# Substitutions in an antibody Fv against an Anaerofustis thioredoxin family protein

The target is a thioredoxin family protein from Anaerofustis: MKEDLNIIILTTNWCPHCRKMERVLDNLGVKYKNYDIYKNSEITNKYPLLKLPTTYFLKGEEVVFLIKGTKEEKEVKSLIDKYFV

The starting Fv, with heavy (H:) and light (L:) chains each numbered sequentially: VH: QVHLVQSGSELKKPGASVKVSCKASGYSDTIPVIKWVRQAPGQGLEWMGWIFTEYAKPAYAQGFTGRFVFSLDTSVDTAFLEISSLKTEDTGIYYCATELYEVPEEVNPVDIKKAVWGRGTLVTVSS VL: QSVLTQPPSASGTPGQSVNISCSGSSSNIRFTEVYWYQQLPGTAPKLLIYRNNKRPSGVPDRFSGSKSDTSASLAISGLRSEDEADYYCATSERGTSSVLFGGGTKLTVL

Modelled complex:
Amino acid sequence: MKEDLNIIILTTNWCPHCRKMERVLDNLGVKYKNYDIYKNSEITNKYPLLKLPTTYFLKGEEVVFLIKGTKEEKEVKSLIDKYFV
Amino acid sequence: QVHLVQSGSELKKPGASVKVSCKASGYSDTIPVIKWVRQAPGQGLEWMGWIFTEYAKPAYAQGFTGRFVFSLDTSVDTAFLEISSLKTEDTGIYYCATELYEVPEEVNPVDIKKAVWGRGTLVTVSS
Amino acid sequence: QSVLTQPPSASGTPGQSVNISCSGSSSNIRFTEVYWYQQLPGTAPKLLIYRNNKRPSGVPDRFSGSKSDTSASLAISGLRSEDEADYYCATSERGTSSVLFGGGTKLTVL
């Protein structure tokens, strides 16, 4: 597990692409916080909703990169390895 | 320049319906969210809710879950607010608003590039 | 029901500074982001401050925002006659999709 990696995923309970992206993160073995943007919309003040899902990869509260929608497991791992040593 | 152009003033009687439009123009980026805010005469701002444009899925503030409907027609880049069974206390100015975000490809990407409000639509409900 | 409290009015003379307060609670301001809006007479609101202290492009740096615990403040330095307007704070209520606006402060420039 990469040190200092925090992941936030903005989702809804009815979003199929959100479930796909969660499976990608699960398969990579990374921990993340799921926010339903219709139940906790205040999170979008800090981490805007750009698409469903929007996944933010953070050091502390600082955004390092984000993913709009879904990406393949290998691509996500490559991005994590690139930006989180 | 991004503009939100709202429909003109409406004069209605109690029990009628009204549909306010909010057309987005002059933009090159997708607008993810349209927000709705109400202002009664001589009063402050009141949050009504928002609609996510990708799925046309609204979220309503408490107090606006009944007679108020947000919708979209993405073919003409227009959001709508419909108010049914109008009451005199619905009198006010109805604003639409959005933010466009700067999403650079590197660290710390997501600041507001531009915040945009429509000029408002006055809805007057009187007998 | 949560409320954001602002003074109903404020005043200053050109060149001076003024602060407009916004009092909330632990269910909002302590843990959520504060926004400030300016509404000039007869016009739509305009965003002045977002995420507590950030200015959008085009907002002069004489407008600044801050928060401490459950309160927020808008500071306007180098006050000008065109600053005469209504000012609203806003923030989210935690665990909801609701935004709260303060009642507004009418700023008069004497």

Every structure and binding outcome here is a computational prediction, and none comes from an experiment.

## L:p.Thr32Leu

What does a larger, nonpolar side chain do at this CDR-L1 position? Predicted binding improves. L:Thr32 rests against the target's Glu42, while leucine also reaches Asn45, a turn further along the same helix. Nearby, L:Tyr35 loses its contact with Asn45 and the backbone of L:Glu33 gains a hydrogen bond to it. Leucine probably helps by covering more of the helix face. This design becomes the parent, the best so far and the basis for the next substitution.

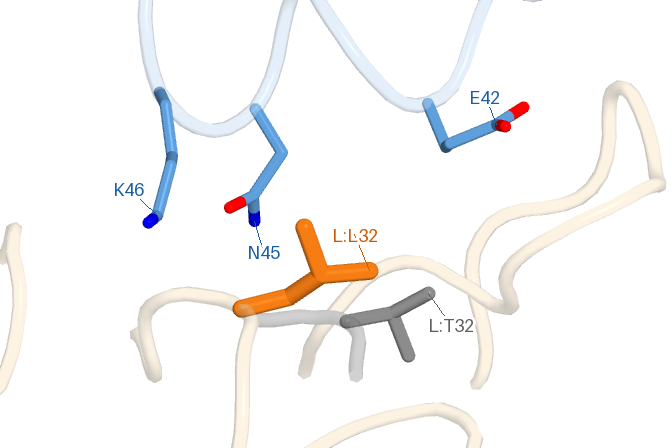
L:p.Thr32Leu beside the target's Glu42, Asn45 and Lys46, with the old side chain gray, the new one orange and target residues blue. The close-ups each come from a single predicted structure, whose polar contacts are dashed; the text follows the consensus of the predictions, so the two can differ.

## L:p.Leu32Ser

How does a small hydroxyl side chain fare in the same place? Predicted binding is greatly reduced. Serine hydrogen-bonds to the target's Asn45 but gives up leucine's packing against Glu42 and Asn45, and L:Ser92 also loses its packing on Asn45. With leucine ahead of both threonine and serine, nonpolar bulk seems to be worth more here than a hydroxyl. The parent keeps leucine.

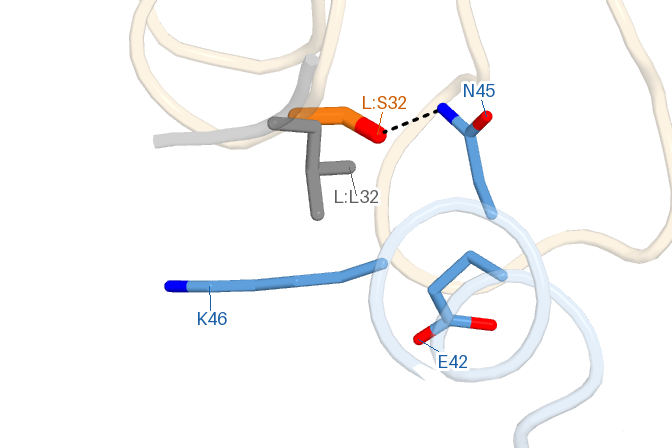
L:p.Leu32Ser with the target's Glu42, Asn45 and Lys46.

## H:p.Phe52Tyr

What follows from adding a hydroxyl to this CDR-H2 ring? The result is improved predicted binding. H:Phe52 lies against Leu49, Lys51 and Leu52 in a target loop. Tyrosine retains that packing and adds a hydrogen bond to the backbone of Leu52, although H:Trp50 slips off Leu49. The likely benefit is a polar anchor gained without sacrificing the ring. Tyrosine is carried forward.

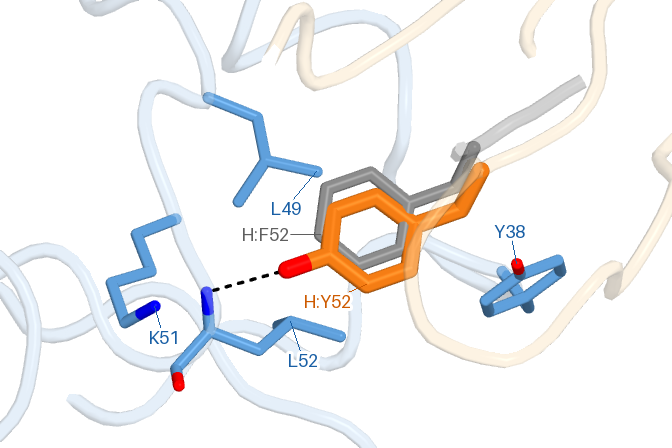
H:p.Phe52Tyr with the target's Tyr38, Leu49, Lys51 and Leu52.

## H:p.Pro58Phe

Can an aromatic ring stand in for this CDR-H2 proline? Predicted binding drops sharply. Either residue only grazes the target's Tyr38, but with phenylalanine, H:Trp50 and H:Lys57 stop packing on Tyr38, and the backbone hydrogen bond from H:Lys57 disappears. New CDR-H3 contacts, including a salt bridge from H:Glu105 to the target's Lys71, do not compensate. Proline's rigid backbone may hold its neighbors in position, and it stays in the parent.

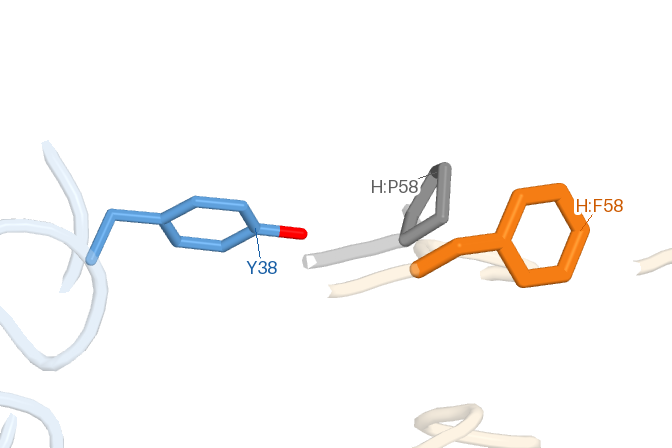
H:p.Pro58Phe with the target's Tyr38.

## L:p.Gly95Ile

What happens when a CDR-L3 glycine acquires a branched side chain? Here predicted binding is much reduced. L:Gly95 brushes the target's Glu42, whereas isoleucine finds no stable contact and the binder shifts on the target. Hydrogen bonds from L:Tyr35 to the Asn45 backbone and from L:Ser97 to Ser41 are lost. The loop may need glycine's small size or backbone freedom, so the parent is unchanged.

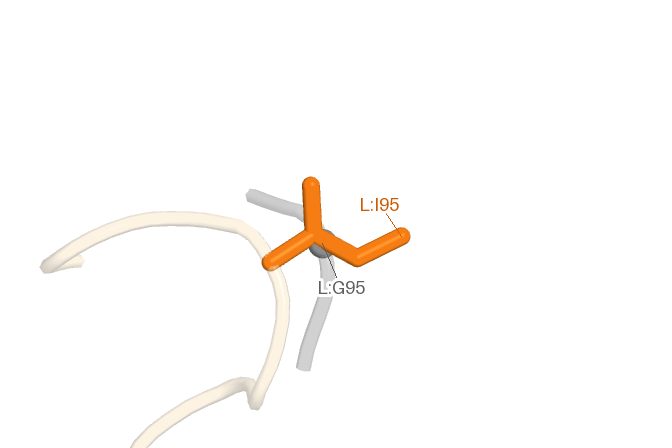
L:p.Gly95Ile, with the old binder laid onto the new pose and no target residue close enough to draw.

## L:p.Ser97Ala

Does removing a hydroxyl further along CDR-L3 matter? It reduces predicted binding. L:Ser97 hydrogen-bonds to the target's Lys39 backbone and to Ser41, while alanine makes only glancing contact with Ser41. L:Leu32 also moves from Asn45 to Glu42, and L:Arg51 loses a hydrogen bond to the Lys46 backbone. Serine, which is retained, plausibly helps seat the light chain at the start of the target helix.

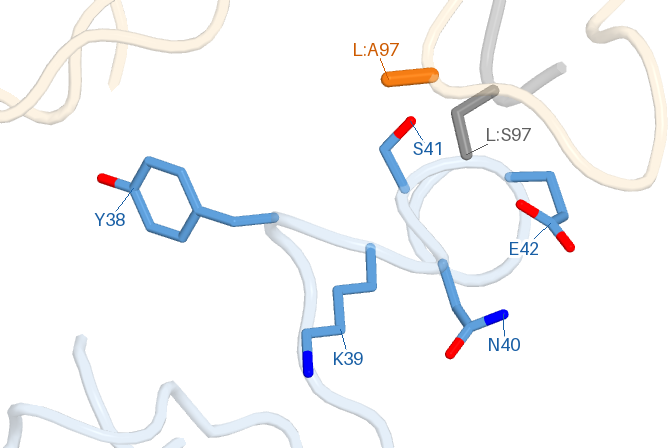
L:p.Ser97Ala with the target's Tyr38, Lys39, Asn40, Ser41 and Glu42.

## H:p.Glu106Ile

Would a hydrophobic residue suit CDR-H3 near the target's Val64? Predicted binding is heavily reduced. H:Glu106 has only marginal contact with that strand residue, and the isoleucine variant yields no reliable model of the complex. The contacts therefore cannot explain the loss, though the loop's shape may depend on this position. Glutamate remains.

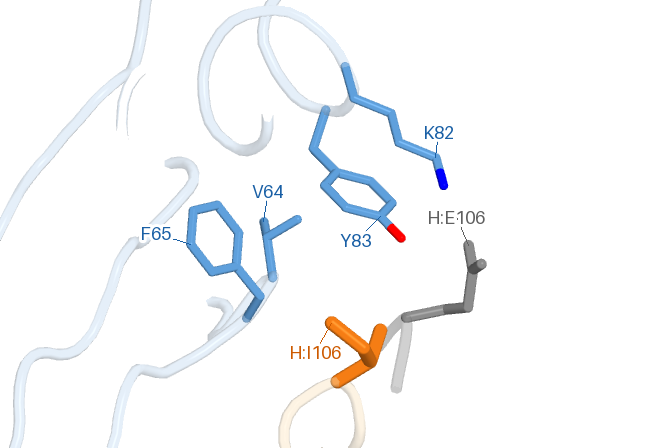
H:p.Glu106Ile with the target's Val64, Phe65, Lys82 and Tyr83.

## H:p.Tyr55Thr

How does CDR-H2 respond when this tyrosine shrinks to threonine? A large reduction in predicted binding follows. H:Tyr55 packs against the target's Trp14, and threonine trades that for a hydrogen bond to Tyr38. The surrounding contacts rearrange: H:Trp50 leaves Ile37 and Tyr38, H:Tyr52 moves onto them, and H:Pro32 loses Leu50. A broad ring against Trp14 appears to keep this region aligned, and the parent holds on to it.

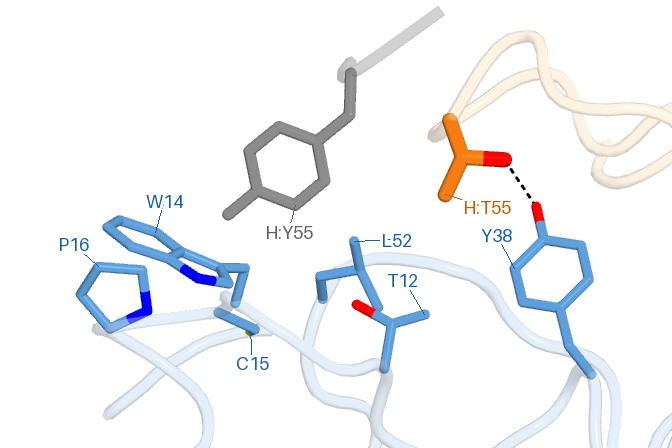
H:p.Tyr55Thr with target residues including Trp14, Tyr38 and Leu52.

## L:p.Glu33Tyr

What comes of exchanging a CDR-L1 acid for an aromatic residue beside a target lysine? Predicted binding is improved. In the parent, L:Glu33 packs on the target's Lys46 without the salt bridge it had in the starting design, so there may be little to lose with its charge. Tyrosine preserves the backbone hydrogen bond to Asn45 and packs on both Asn45 and Lys46, probably covering the helix better. Elsewhere, H:Trp50 regains Leu49 and L:Ser97 loses a hydrogen bond to Ser41. This is the new parent.

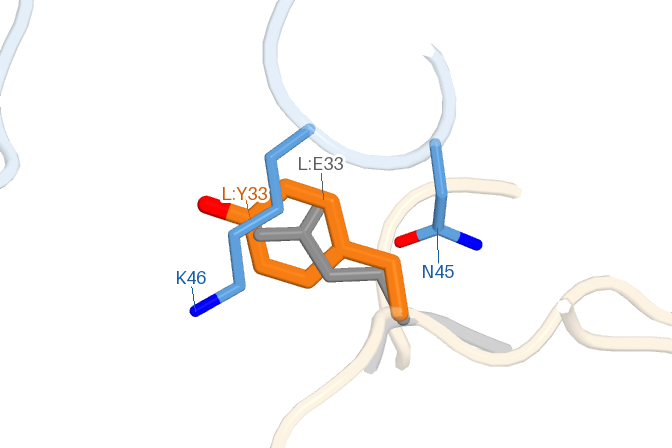
L:p.Glu33Tyr with the target's Asn45 and Lys46.

## H:p.Asn108Glu

Does a negative charge at this CDR-H3 position make a difference? Predicted binding is essentially unchanged. H:Asn108 skims the target's Val63 and Val64, and glutamate skims only Val64. Neither engages the strand firmly, which may explain the indifference. The substitution is not kept.

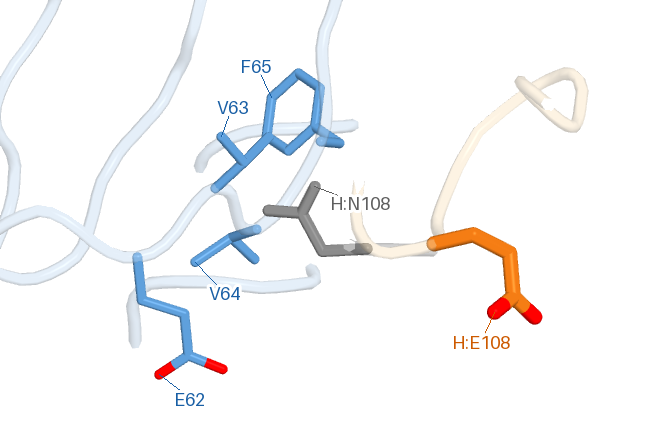
H:p.Asn108Glu with the target's Glu62, Val63, Val64 and Phe65.

## H:p.Val33Ile

What does an extra carbon do in CDR-H1? It leaves predicted binding about level. Isoleucine turns valine's faint contact with the target's Leu49 into proper packing, and H:Val110 picks up Tyr56. Since H:Trp50 and H:Tyr52 already cover Leu49, further contact may add little. The parent retains valine.

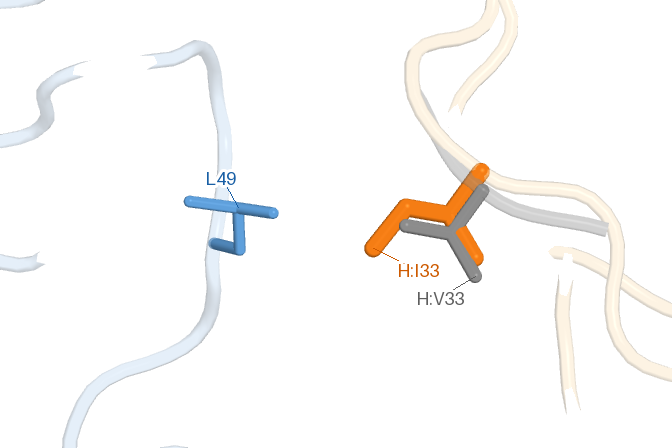
H:p.Val33Ile with the target's Leu49.

## H:p.Asn108Met

How does a flexible, nonpolar side chain compare with this CDR-H3 asparagine? There is no clear change in predicted binding. Methionine packs on the target's Val63, which asparagine only skims. Amide, acid and thioether all fare similarly, suggesting a tolerant position at the edge of the interface. Asparagine stays.

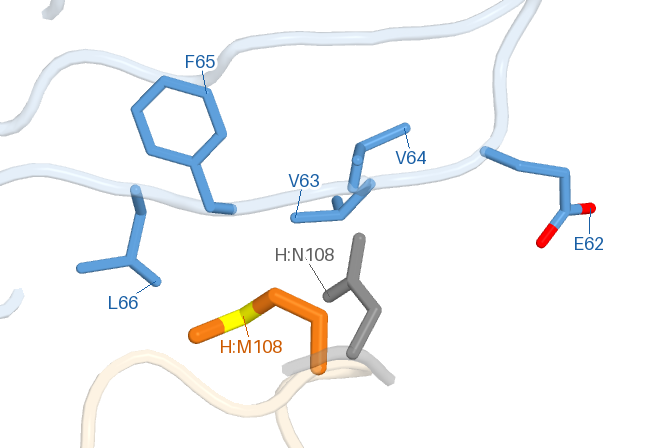
H:p.Asn108Met with the target's strand residues Val63 to Leu66 and the adjacent Glu62.

## L:p.Phe31Gln

What is the effect of swapping this CDR-L1 ring for an amide? Predicted binding holds steady. Both residues hydrogen-bond to the target's Lys46 through their own backbone, so the side chain probably matters little. L:Ser97 recovers a hydrogen bond to Ser41 without evident benefit. The parent keeps phenylalanine.

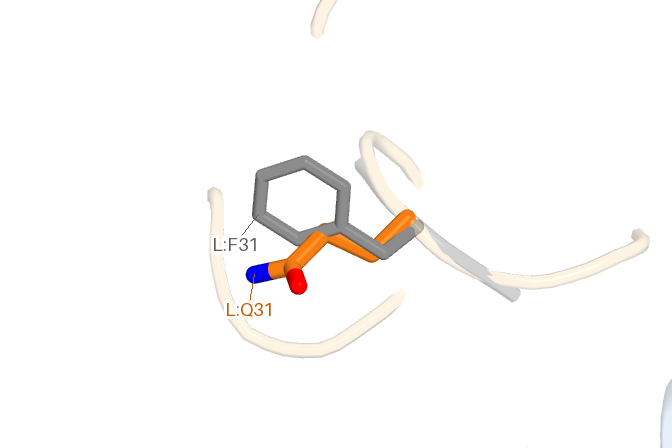
L:p.Phe31Gln, with no target residue near enough to be drawn.

## H:p.Pro32Leu

How does leucine do in place of the CDR-H1 proline? Predicted binding is reduced. H:Pro32 packs on the target's Leu50, and leucine spreads across Leu49, Leu50 and Lys51. However, H:Trp50 loses Leu49, H:Tyr52 loses Lys51, and the salt bridge from H:Glu54 to Lys51 breaks. The larger side chain seems to displace useful CDR-H2 contacts, so proline is retained.

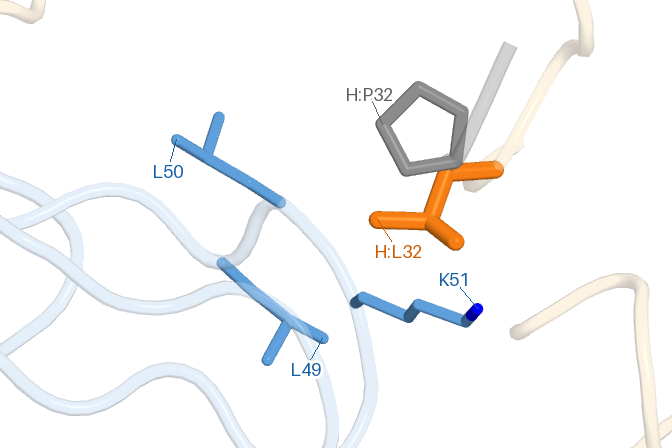
H:p.Pro32Leu with the target's Leu49, Leu50 and Lys51.

## L:p.Ser92Asn

Does an amide in place of this CDR-L3 hydroxyl change anything? Predicted binding stays much the same. L:Ser92 packs on the target's Glu42 and Asn45. Asparagine packs on and hydrogen-bonds to Asn45, while L:Arg94 takes over Glu42 with a salt bridge. These arrangements appear to be roughly equivalent, and the parent stands.

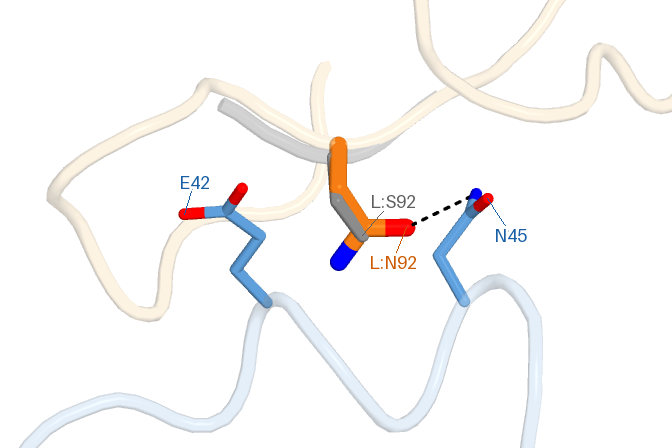
L:p.Ser92Asn with the target's Glu42 and Asn45.

## The best design and what the target favors

The best design carries L:p.Thr32Leu + H:p.Phe52Tyr + L:p.Glu33Tyr. Its predicted binding is greatly improved over the start, and its interface is modelled with confidence.

Its sequence is: VH: QVHLVQSGSELKKPGASVKVSCKASGYSDTIPVIKWVRQAPGQGLEWMGWIYTEYAKPAYAQGFTGRFVFSLDTSVDTAFLEISSLKTEDTGIYYCATELYEVPEEVNPVDIKKAVWGRGTLVTVSS VL: QSVLTQPPSASGTPGQSVNISCSGSSSNIRFLYVYWYQQLPGTAPKLLIYRNNKRPSGVPDRFSGSKSDTSASLAISGLRSEDEADYYCATSERGTSSVLFGGGTKLTVL

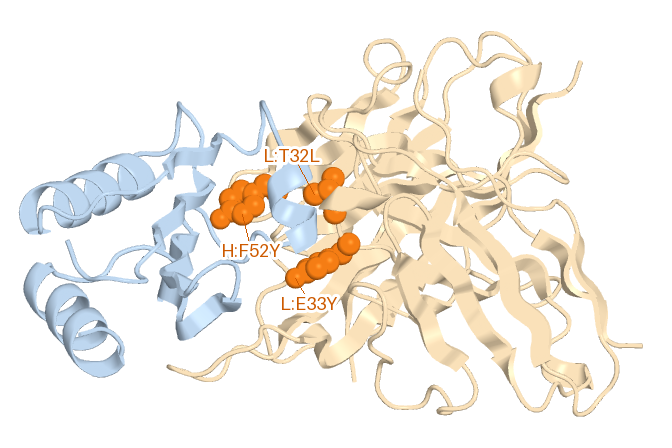
The whole final complex, with the target pale blue, the binder pale orange and side chains that differ from the start as orange spheres.

On the target helix bearing Glu42, Asn45 and Lys46, the predictions favor large side chains that pack, namely L:Leu32 and L:Tyr33, even though the surface is polar. Nearby CDR-L3 does better with flexible L:Gly95 and polar L:Ser97 than with the nonpolar replacements tried.

On the target's loops, they favor aromatic rings: H:Tyr55 against Trp14, and H:Tyr52 across Leu49, Lys51 and Leu52, with a hydrogen bond to the Leu52 backbone. H:Trp50 and H:Lys57 hold Tyr38, and H:Glu54 pairs with Lys51. CDR-H3 adds packing through H:Tyr101, H:Val103 and H:Val110, though none of these supporting residues is itself varied. H:Val33, H:Asn108, L:Phe31 and L:Ser92 tolerate the alternatives tried.

The predictions argue against trading the packing of L:Leu32 or H:Tyr55 for a small hydrogen-bonding side chain. They also disfavor bulky hydrophobic replacements for H:Pro32, H:Pro58, L:Gly95 and H:Glu106, residues that may shape the loops even where they make little contact with the target.